# Nanobody substitutions against a Micromonosporaceae DUF2795 domain-containing protein

The nanobody covers a mostly helical surface on a DUF2795 domain-containing protein from Micromonosporaceae, where nonpolar side chains lie beside acidic ones. Every structure and binding outcome here comes from computation rather than experiment.

Target: MAGELSGEDLETRLDALFIGEERLSVAEIRRRAVAEDMSPGLLLCIDALPEGEYAQDEVLDAVRTHAETTPPS

Starting nanobody: QVQLVESGGGLVQTGDSLRLSCAASGRTSSIKIMGWFRQAPGKERELVAAISSRGGYTYYADFAKGRFTISRDNAKNMLYLRMSSLKPEDTAVYYCAAIEGFSTSLDPEAWNYWGQGTQVTVSS

The predicted pose of the binder on its target:
């Protein structure tokens, strides 16, 4: 059964991944998200992010806005 | 916009292995998650396995763990499902599927693109 979509709940859970760190790599975000028992759907989404380092708000924005239209091509 | 075409199904015996392939074409850069579903007669489609676009995380349903392996080749836009130790219960039509955006749900309704399916039949 799918993950909770409350913005406050998702934001709070993502904050927990960044305790003590301002930015994390995708691999470290995924590792911490696994340790926090986040849903498989969210874990798949996190791993789909481009390689790099992200702040919490950047991850949150990516997950929340991916349902929006893709960039023009 | 995205077309998915499965291949590799067939009739096999209990204990055999089989590899399914799925060729993706079209505007595939927006695909974030790919996966395999299966549907046996009279049953609902069920997720078998899913993999992220980058390939760093995979998900398996309980019945698939230890027997099935999902993988992808991004250079060729191919998705694979290697099935081993096949059982009659694995008999089903297997579908390649993809999610264009991000979705935290893996229910069938979240998947934007579907192939036409390939039949796998496992005889005793």
């Amino acid at each position: 059964m799918a993950g909770e979509l409350s913005g406050e709940d998702l934001e709070t859970r993502l904050d927990a991944l960044f305790i003590g760190e301002e930015r994390l790599s995708v691999a470290e975000i995924r590792r911490r998200a696994v340790a926090e028992d986040m849903s498989p759907g969210l874990l798949l989404c996190i791993d789909a992010l481009p390689e790099g380092e992200y702040a919490q708000d950047e991850v949150l924005d990516a997950v929340r806005t991916h349902a929006e239209t893709t960039p023009p091509s | 916009q995205v077309q998915l075409v499965e291949s590799g199904g067939g009739l096999v015996q209990t204990g055999d292995s089989l590899r399914l392939s799925c060729a993706a074409s079209g505007r595939t850069s927006s695909i974030k998650i790919m996966g395999w579903f299966r549907q046996a007669p009279g049953k609902e489609r069920e997720l078998v396995a899913a993999i992220s676009s980058r390939g760093g995380y995979t998900y398996y349903a309980d019945f698939a763990k230890g027997r099935f392996t999902i993988s992808r080749d991004n250079a060729k836009n191919m998705l694979y499902l290697r099935m081993s130790s096949l059982k009659p219960e694995d008999t089903a039509v297997y579908y390649c599927a993809a999610i264009e955006g991000f979705s935290t749900s893996l229910d069938p309704e979240a998947w934007n693109y579907w192939g036409q399916g390939t039949q796998v039949t496992v005889s005793s």

Numbering runs sequentially along each chain, not by an antibody scheme. At the start, the binder's CDR1 meets target L44 and A48, CDR2 covers P40, L43, L44, D47 and E51, and CDR3 reaches L5, P40, G41, L42, L44, C45, A48 and H66. All substitutions are in the binder. Each candidate is built from and compared with the reference, the best design so far.

## S53→G/G56→P

With S53→G/G56→P, the binder is predicted to bind less strongly. In CDR2, S53 grazes target A48 and the G56 backbone hydrogen-bonds to target D47. Proline lacks an amide hydrogen and restricts the backbone, which may disrupt that bond, but the candidate has no reliable pose to confirm this.

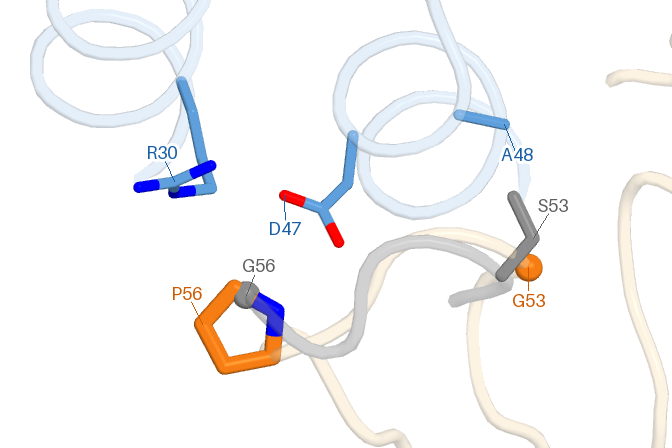
G56→P and S53→G with target R30, D47 and A48; old side chains are gray, new ones orange and target residues blue. Here and below, any dashes link polar atoms that lie close in one sampled model; the description keeps to bonds found in a majority of the models.

## I33→V/S103→F

Predicted binding of the I33→V/S103→F variant is impaired. I33 in CDR1 rests on target L44, while S103 in CDR3 skims target G41 and C45. Valine may cover less of the leucine, or phenylalanine may crowd the helix; the new pose is too uncertain to tell.

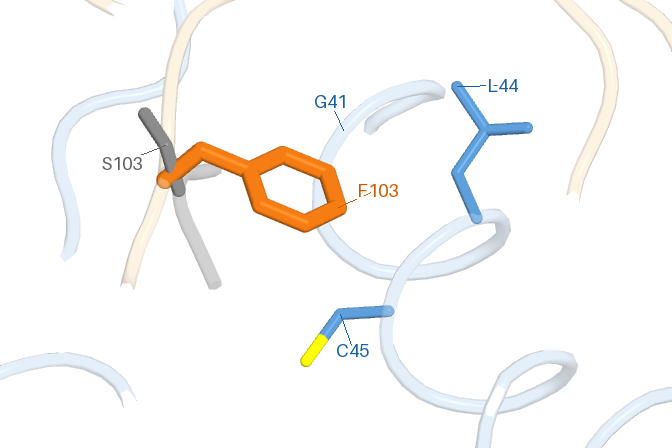
S103→F with target G41, L44 and C45.

## I51→P/R54→K/G56→Y/Y59→L

If I51→P/R54→K/G56→Y/Y59→L is applied, binding is expected to go down. These CDR2 substitutions affect a light touch on target L44, R54's salt bridge with E51, G56's bond to D47 and Y59's packing on P40. Lysine keeps the charge, but proline and the lost glycine could reshape the loop. No dependable pose emerges.

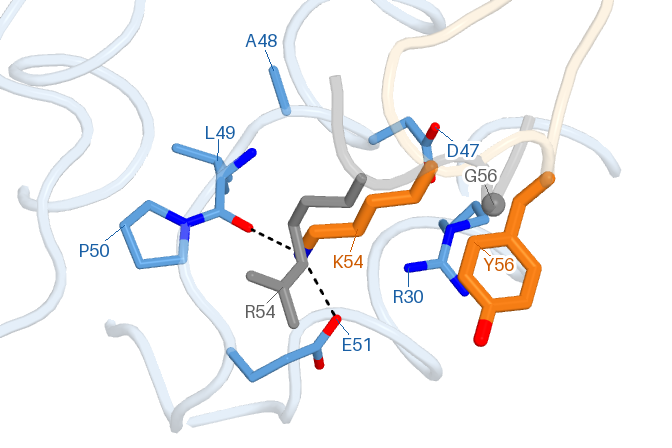
R54→K and G56→Y with target R30, D47, A48, L49, P50 and E51.

## R54→L/S103→A

R54→L/S103→A greatly weakens modelled binding and leaves the pose unresolved. Leucine cannot replace R54's salt bridge with target E51, and it offers only a nonpolar group to D47. That seems costlier than losing the marginal S103 hydroxyl, although the effects are not separated.

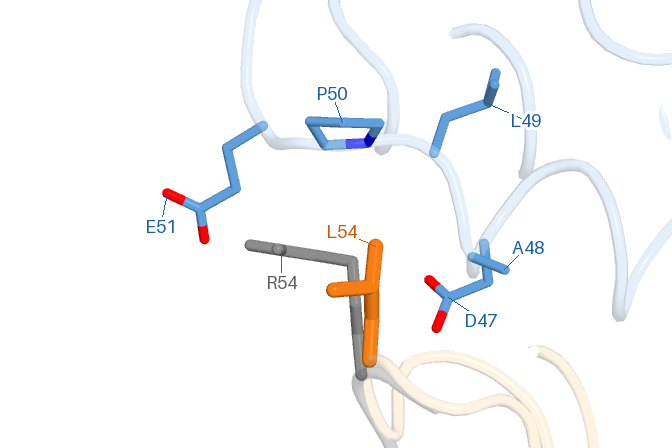
R54→L, overlaid on the reference pose, with target D47, A48, L49, P50 and E51.

## Y57→W/F102→V/S105→G/L106→V

Carrying Y57→W/F102→V/S105→G/L106→V, the binder is predicted to bind far less strongly, with no trustworthy pose. In the reference, Y57 lies on target L43 and L44, F102 on C45, A48 and H66, and L106 on P40, G41 and L44; S105 has no steady partner. The shorter valines plausibly leave this nonpolar surface underfilled.

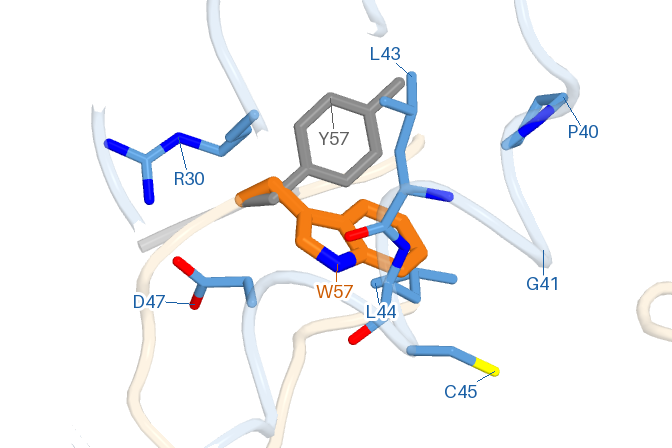
Y57→W, overlaid on the reference pose, with target R30, P40, G41, L43, L44, C45 and D47.

## A50→L/S105→Y

Computed binding of the A50→L/S105→Y variant is severely impaired. Binder A50 only brushes target L44, and S105 makes no lasting contact. Either larger side chain might displace neighbouring interface residues, but the candidate cannot be placed reliably.

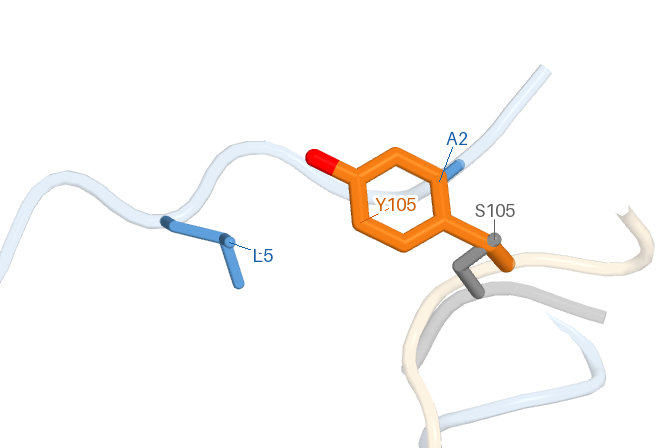
S105→Y, overlaid on the reference pose, with target A2 and L5.

## E100→R/W111→F

With E100→R/W111→F, predicted binding stays roughly flat. Neither original CDR3 residue engages the target steadily. R100 now grazes target H66 and F111 remains uninvolved, consistent with a peripheral role for both. The reference is unchanged.

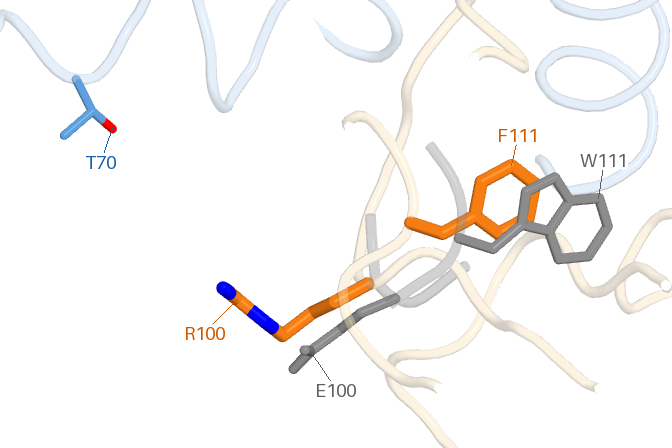
E100→R and W111→F with target T70.

## S53→G/Y57→F

S53→G/Y57→F weakens predicted binding. Phenylalanine retains the ring that lies on target L43 and L44 but drops the hydroxyl, while glycine removes a side chain near target A48 and may loosen CDR2. Without a firm pose, the cause remains open.

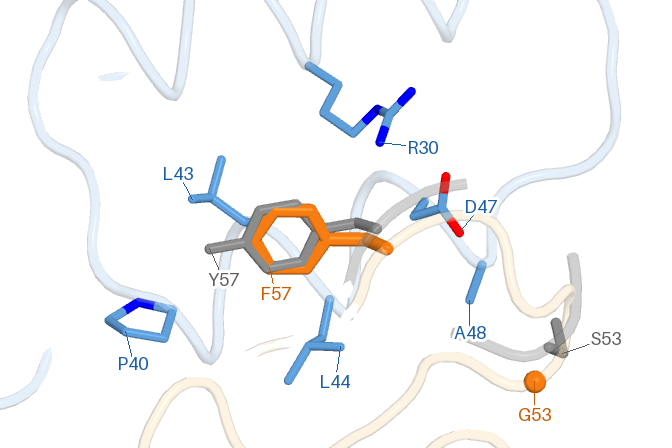
Y57→F and S53→G with target R30, P40, L43, L44, D47 and A48.

## A50→S/S52→E/R54→L/S103→L

After A50→S/S52→E/R54→L/S103→L, the binder is expected to bind much less strongly, and its pose is uncertain. S52 normally packs on target L44 and hydrogen-bonds to D47. Glutamate there, together with the loss of R54, probably sets negative charge against an acidic patch. The lightly contacting positions 50 and 103 may also contribute.

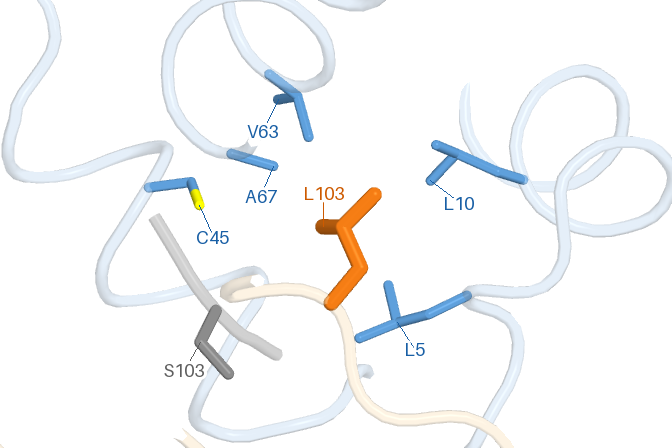
S103→L with target L5, L10, C45, V63 and A67.

## F102→L/L106→E

Modelled binding of the F102→L/L106→E variant is sharply impaired, with no credible pose. Leucine removes the ring against target C45, A48 and H66. Glutamate introduces charge where L106 covers target P40, G41 and L44, and burying a carboxylate there is likely to be costly.

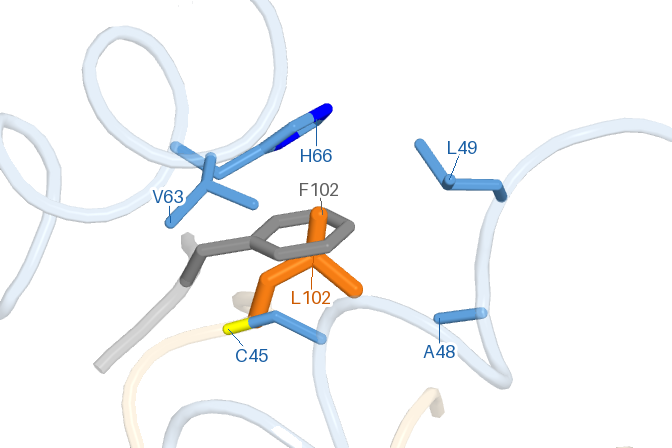
F102→L with target C45, A48, L49, V63 and H66.

## F102→Y/E109→S

If F102→Y/E109→S is applied, binding is predicted to go up. Y102 keeps the ring on target C45 and A48 and packs on L49 in place of H66, while binder S105 gains contact with target E4. Position 109 has no steady partner in either form, though removing its charge could help near an acidic target. Both substitutions enter the reference.

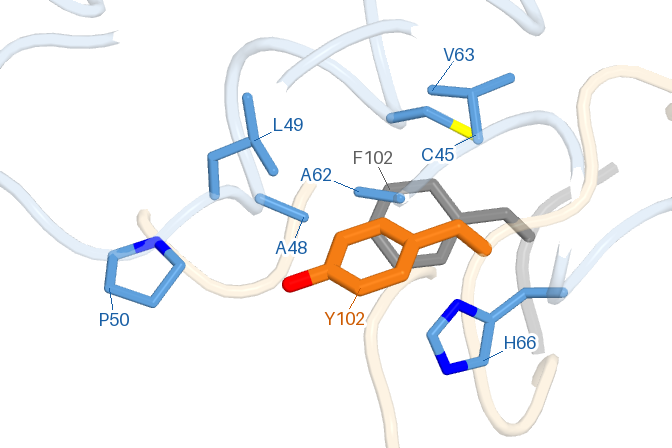
F102→Y with target C45, A48, L49, P50, A62, V63 and H66.

## R54→K/S103→T

R54→K/S103→T leaves computed binding about as it is. Like arginine, K54 forms a salt bridge with target E51 and hydrogen-bonds to the D47 and L49 backbones, suggesting that either basic residue serves. Its packing shifts to target A48, T103 meets H66, and binder Y57 loses its packing on D47. Neither substitution is kept.

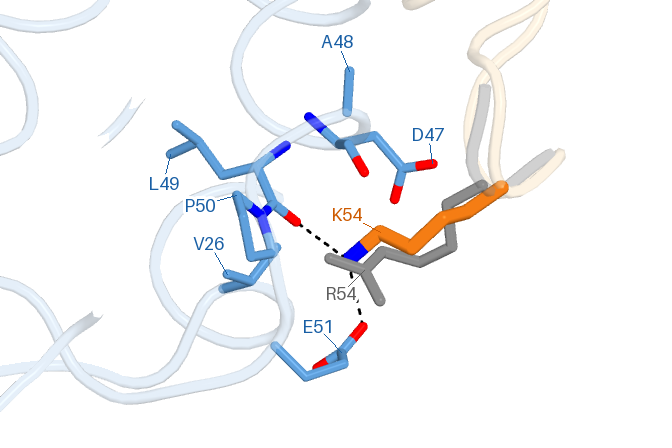
R54→K with target V26, D47, A48, L49, P50 and E51.

## R54→N/Y59→M

With R54→N/Y59→M, the binder is predicted to bind far less strongly and has no settled pose. Short, neutral asparagine cannot form the salt bridge with target E51, and methionine removes the ring lying on target P40. The result fits a need for positive charge at 54, without isolating it.

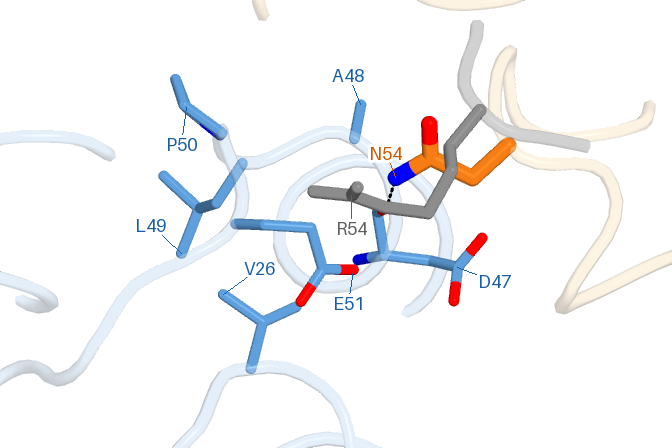
R54→N with target V26, D47, A48, L49, P50 and E51.

## A50→Y/N112→Y

Predicted binding of the A50→Y/N112→Y variant is heavily impaired. Binder A50 now packs on target L44 in the reference, whereas N112 makes no regular contact. Crowding at 50 is the likelier explanation, though no reliable pose supports it.

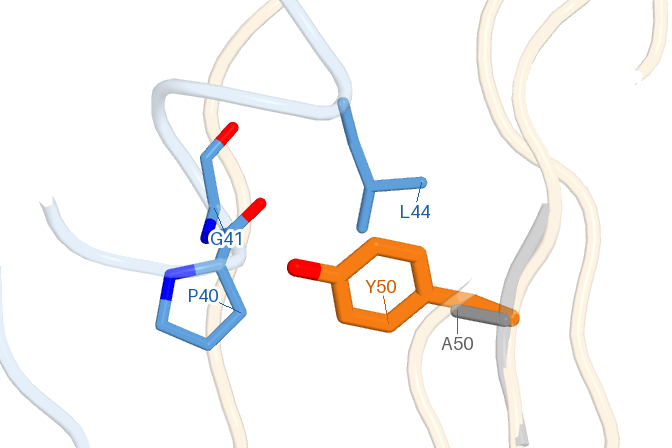
A50→Y, overlaid on the reference pose, with target P40, G41 and L44.

## G56→H/Y57→I/Y102→N/N112→T

If G56→H/Y57→I/Y102→N/N112→T is applied, modelled binding goes down. H56 retains the backbone bond to target D47 and adds hydrogen bonds and packing with R30 and D47. I57 keeps the tyrosine's partners and also reaches R30, while T112 stays uninvolved. However, N102 leaves target C45, A48 and L49 for A62 and V63, and binder S105 loses E4. The new polar contacts apparently fail to offset the lost aromatic packing.

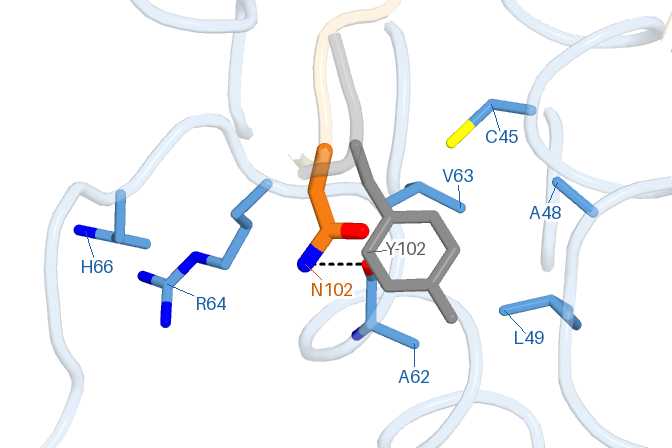
Y102→N with target C45, A48, L49, A62, V63, R64 and H66.

## G56→W/S103→F

G56→W/S103→F weakens expected binding, and the pose is indeterminate. Large rings replace the glycine bonded to target D47 and the serine skimming G41 and C45. Every replacement of G56 so far accompanies a decline, suggesting that the loop prefers glycine, but none is tested alone.

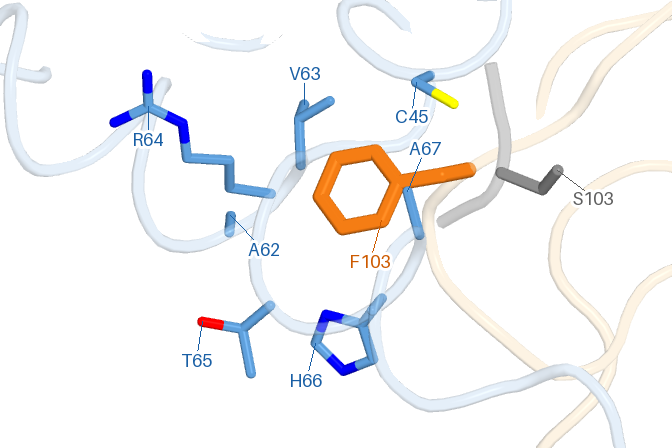
S103→F, overlaid on the reference pose, with target C45, A62, V63, R64, T65, H66 and A67.

## T104→I/D107→R/A110→Y/N112→T

Given T104→I/D107→R/A110→Y/N112→T, the binder is predicted to bind more strongly. T104 packs on target L42 alone; I104 adds G41, V63 and A67, a nonpolar site suited to isoleucine. Previously uninvolved position 110 now packs on target T70, P71 and P72 and hydrogen-bonds to the T70 backbone. Position 107 trades a faint contact with target A2 for one with P72, T112 has no steady partner, and binder S105 loses E4. The added packing plausibly explains the gain, and all four substitutions carry forward.

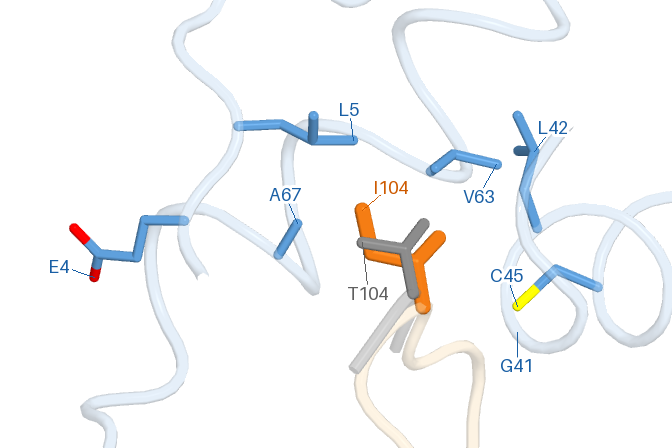
T104→I with target E4, L5, G41, L42, C45, V63 and A67.

## T58→A/E100→D

Computed binding of the T58→A/E100→D variant is greatly improved. Neither position contacts the target steadily, before or after. Binder R54 gains a salt bridge with target D47 and packs against the like-charged R30, giving up its packing on E51 and its bond to the L49 backbone. The loops may settle differently, but the contacts do not explain so large a gain. Both substitutions are retained.

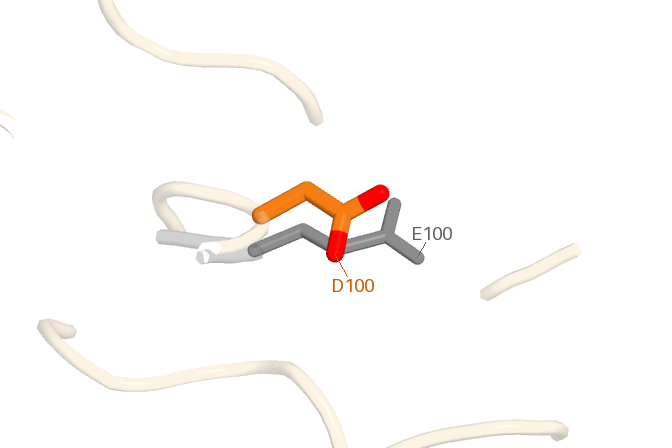
E100→D, with no target residue near enough to be drawn.

## The resulting design

The best design carries T58→A/E100→D/F102→Y/T104→I/D107→R/E109→S/A110→Y/N112→T. It is predicted to bind far better than the start, with a confidently modelled interface.

Final nanobody: QVQLVESGGGLVQTGDSLRLSCAASGRTSSIKIMGWFRQAPGKERELVAAISSRGGYAYYADFAKGRFTISRDNAKNMLYLRMSSLKPEDTAVYYCAAIDGYSISLRPSYWTYWGQGTQVTVSS

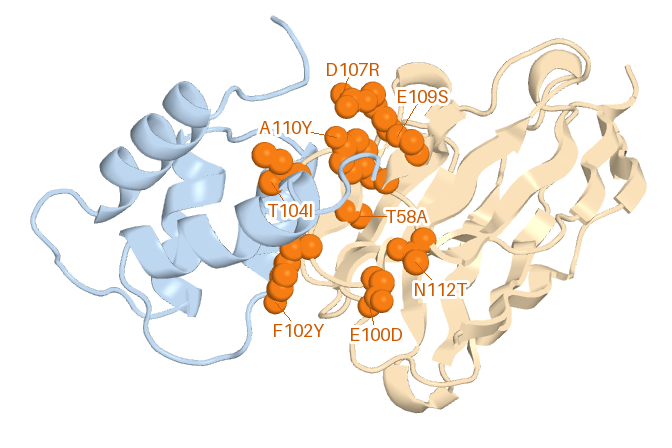
The final complex, with the target pale blue, the binder pale orange and side chains that differ from the start as orange spheres.

## What the target favors

The predictions favor nonpolar coverage of the target helix running from P40 to A48. Binder I33, a small A50, Y57 and L106 surround target L44, while Y59 lies on P40 and K32 on A48. Position 102 suits an aromatic ring on target C45, A48 and L49, with the final Y102 also hydrogen-bonding to the A48 backbone. Position 104 suits a hydrophobic side chain against target G41, L42 and V63. Y110's contacts with the target's tail do not persist in the final interface, so they are less certain.

At the acidic edge, the models favor S52 and G56 as hydrogen-bond partners for target D47, and arginine or lysine at 54 near D47 and E51. Binder S105 supplies a hydrogen bond to target E4.

They disfavor a neutral residue at 54, acidic residues at 52 or 106, bulk at 50, 56 or 103, and loss of the ring at 102. Because substitutions always come in groups, each of these preferences is an inference.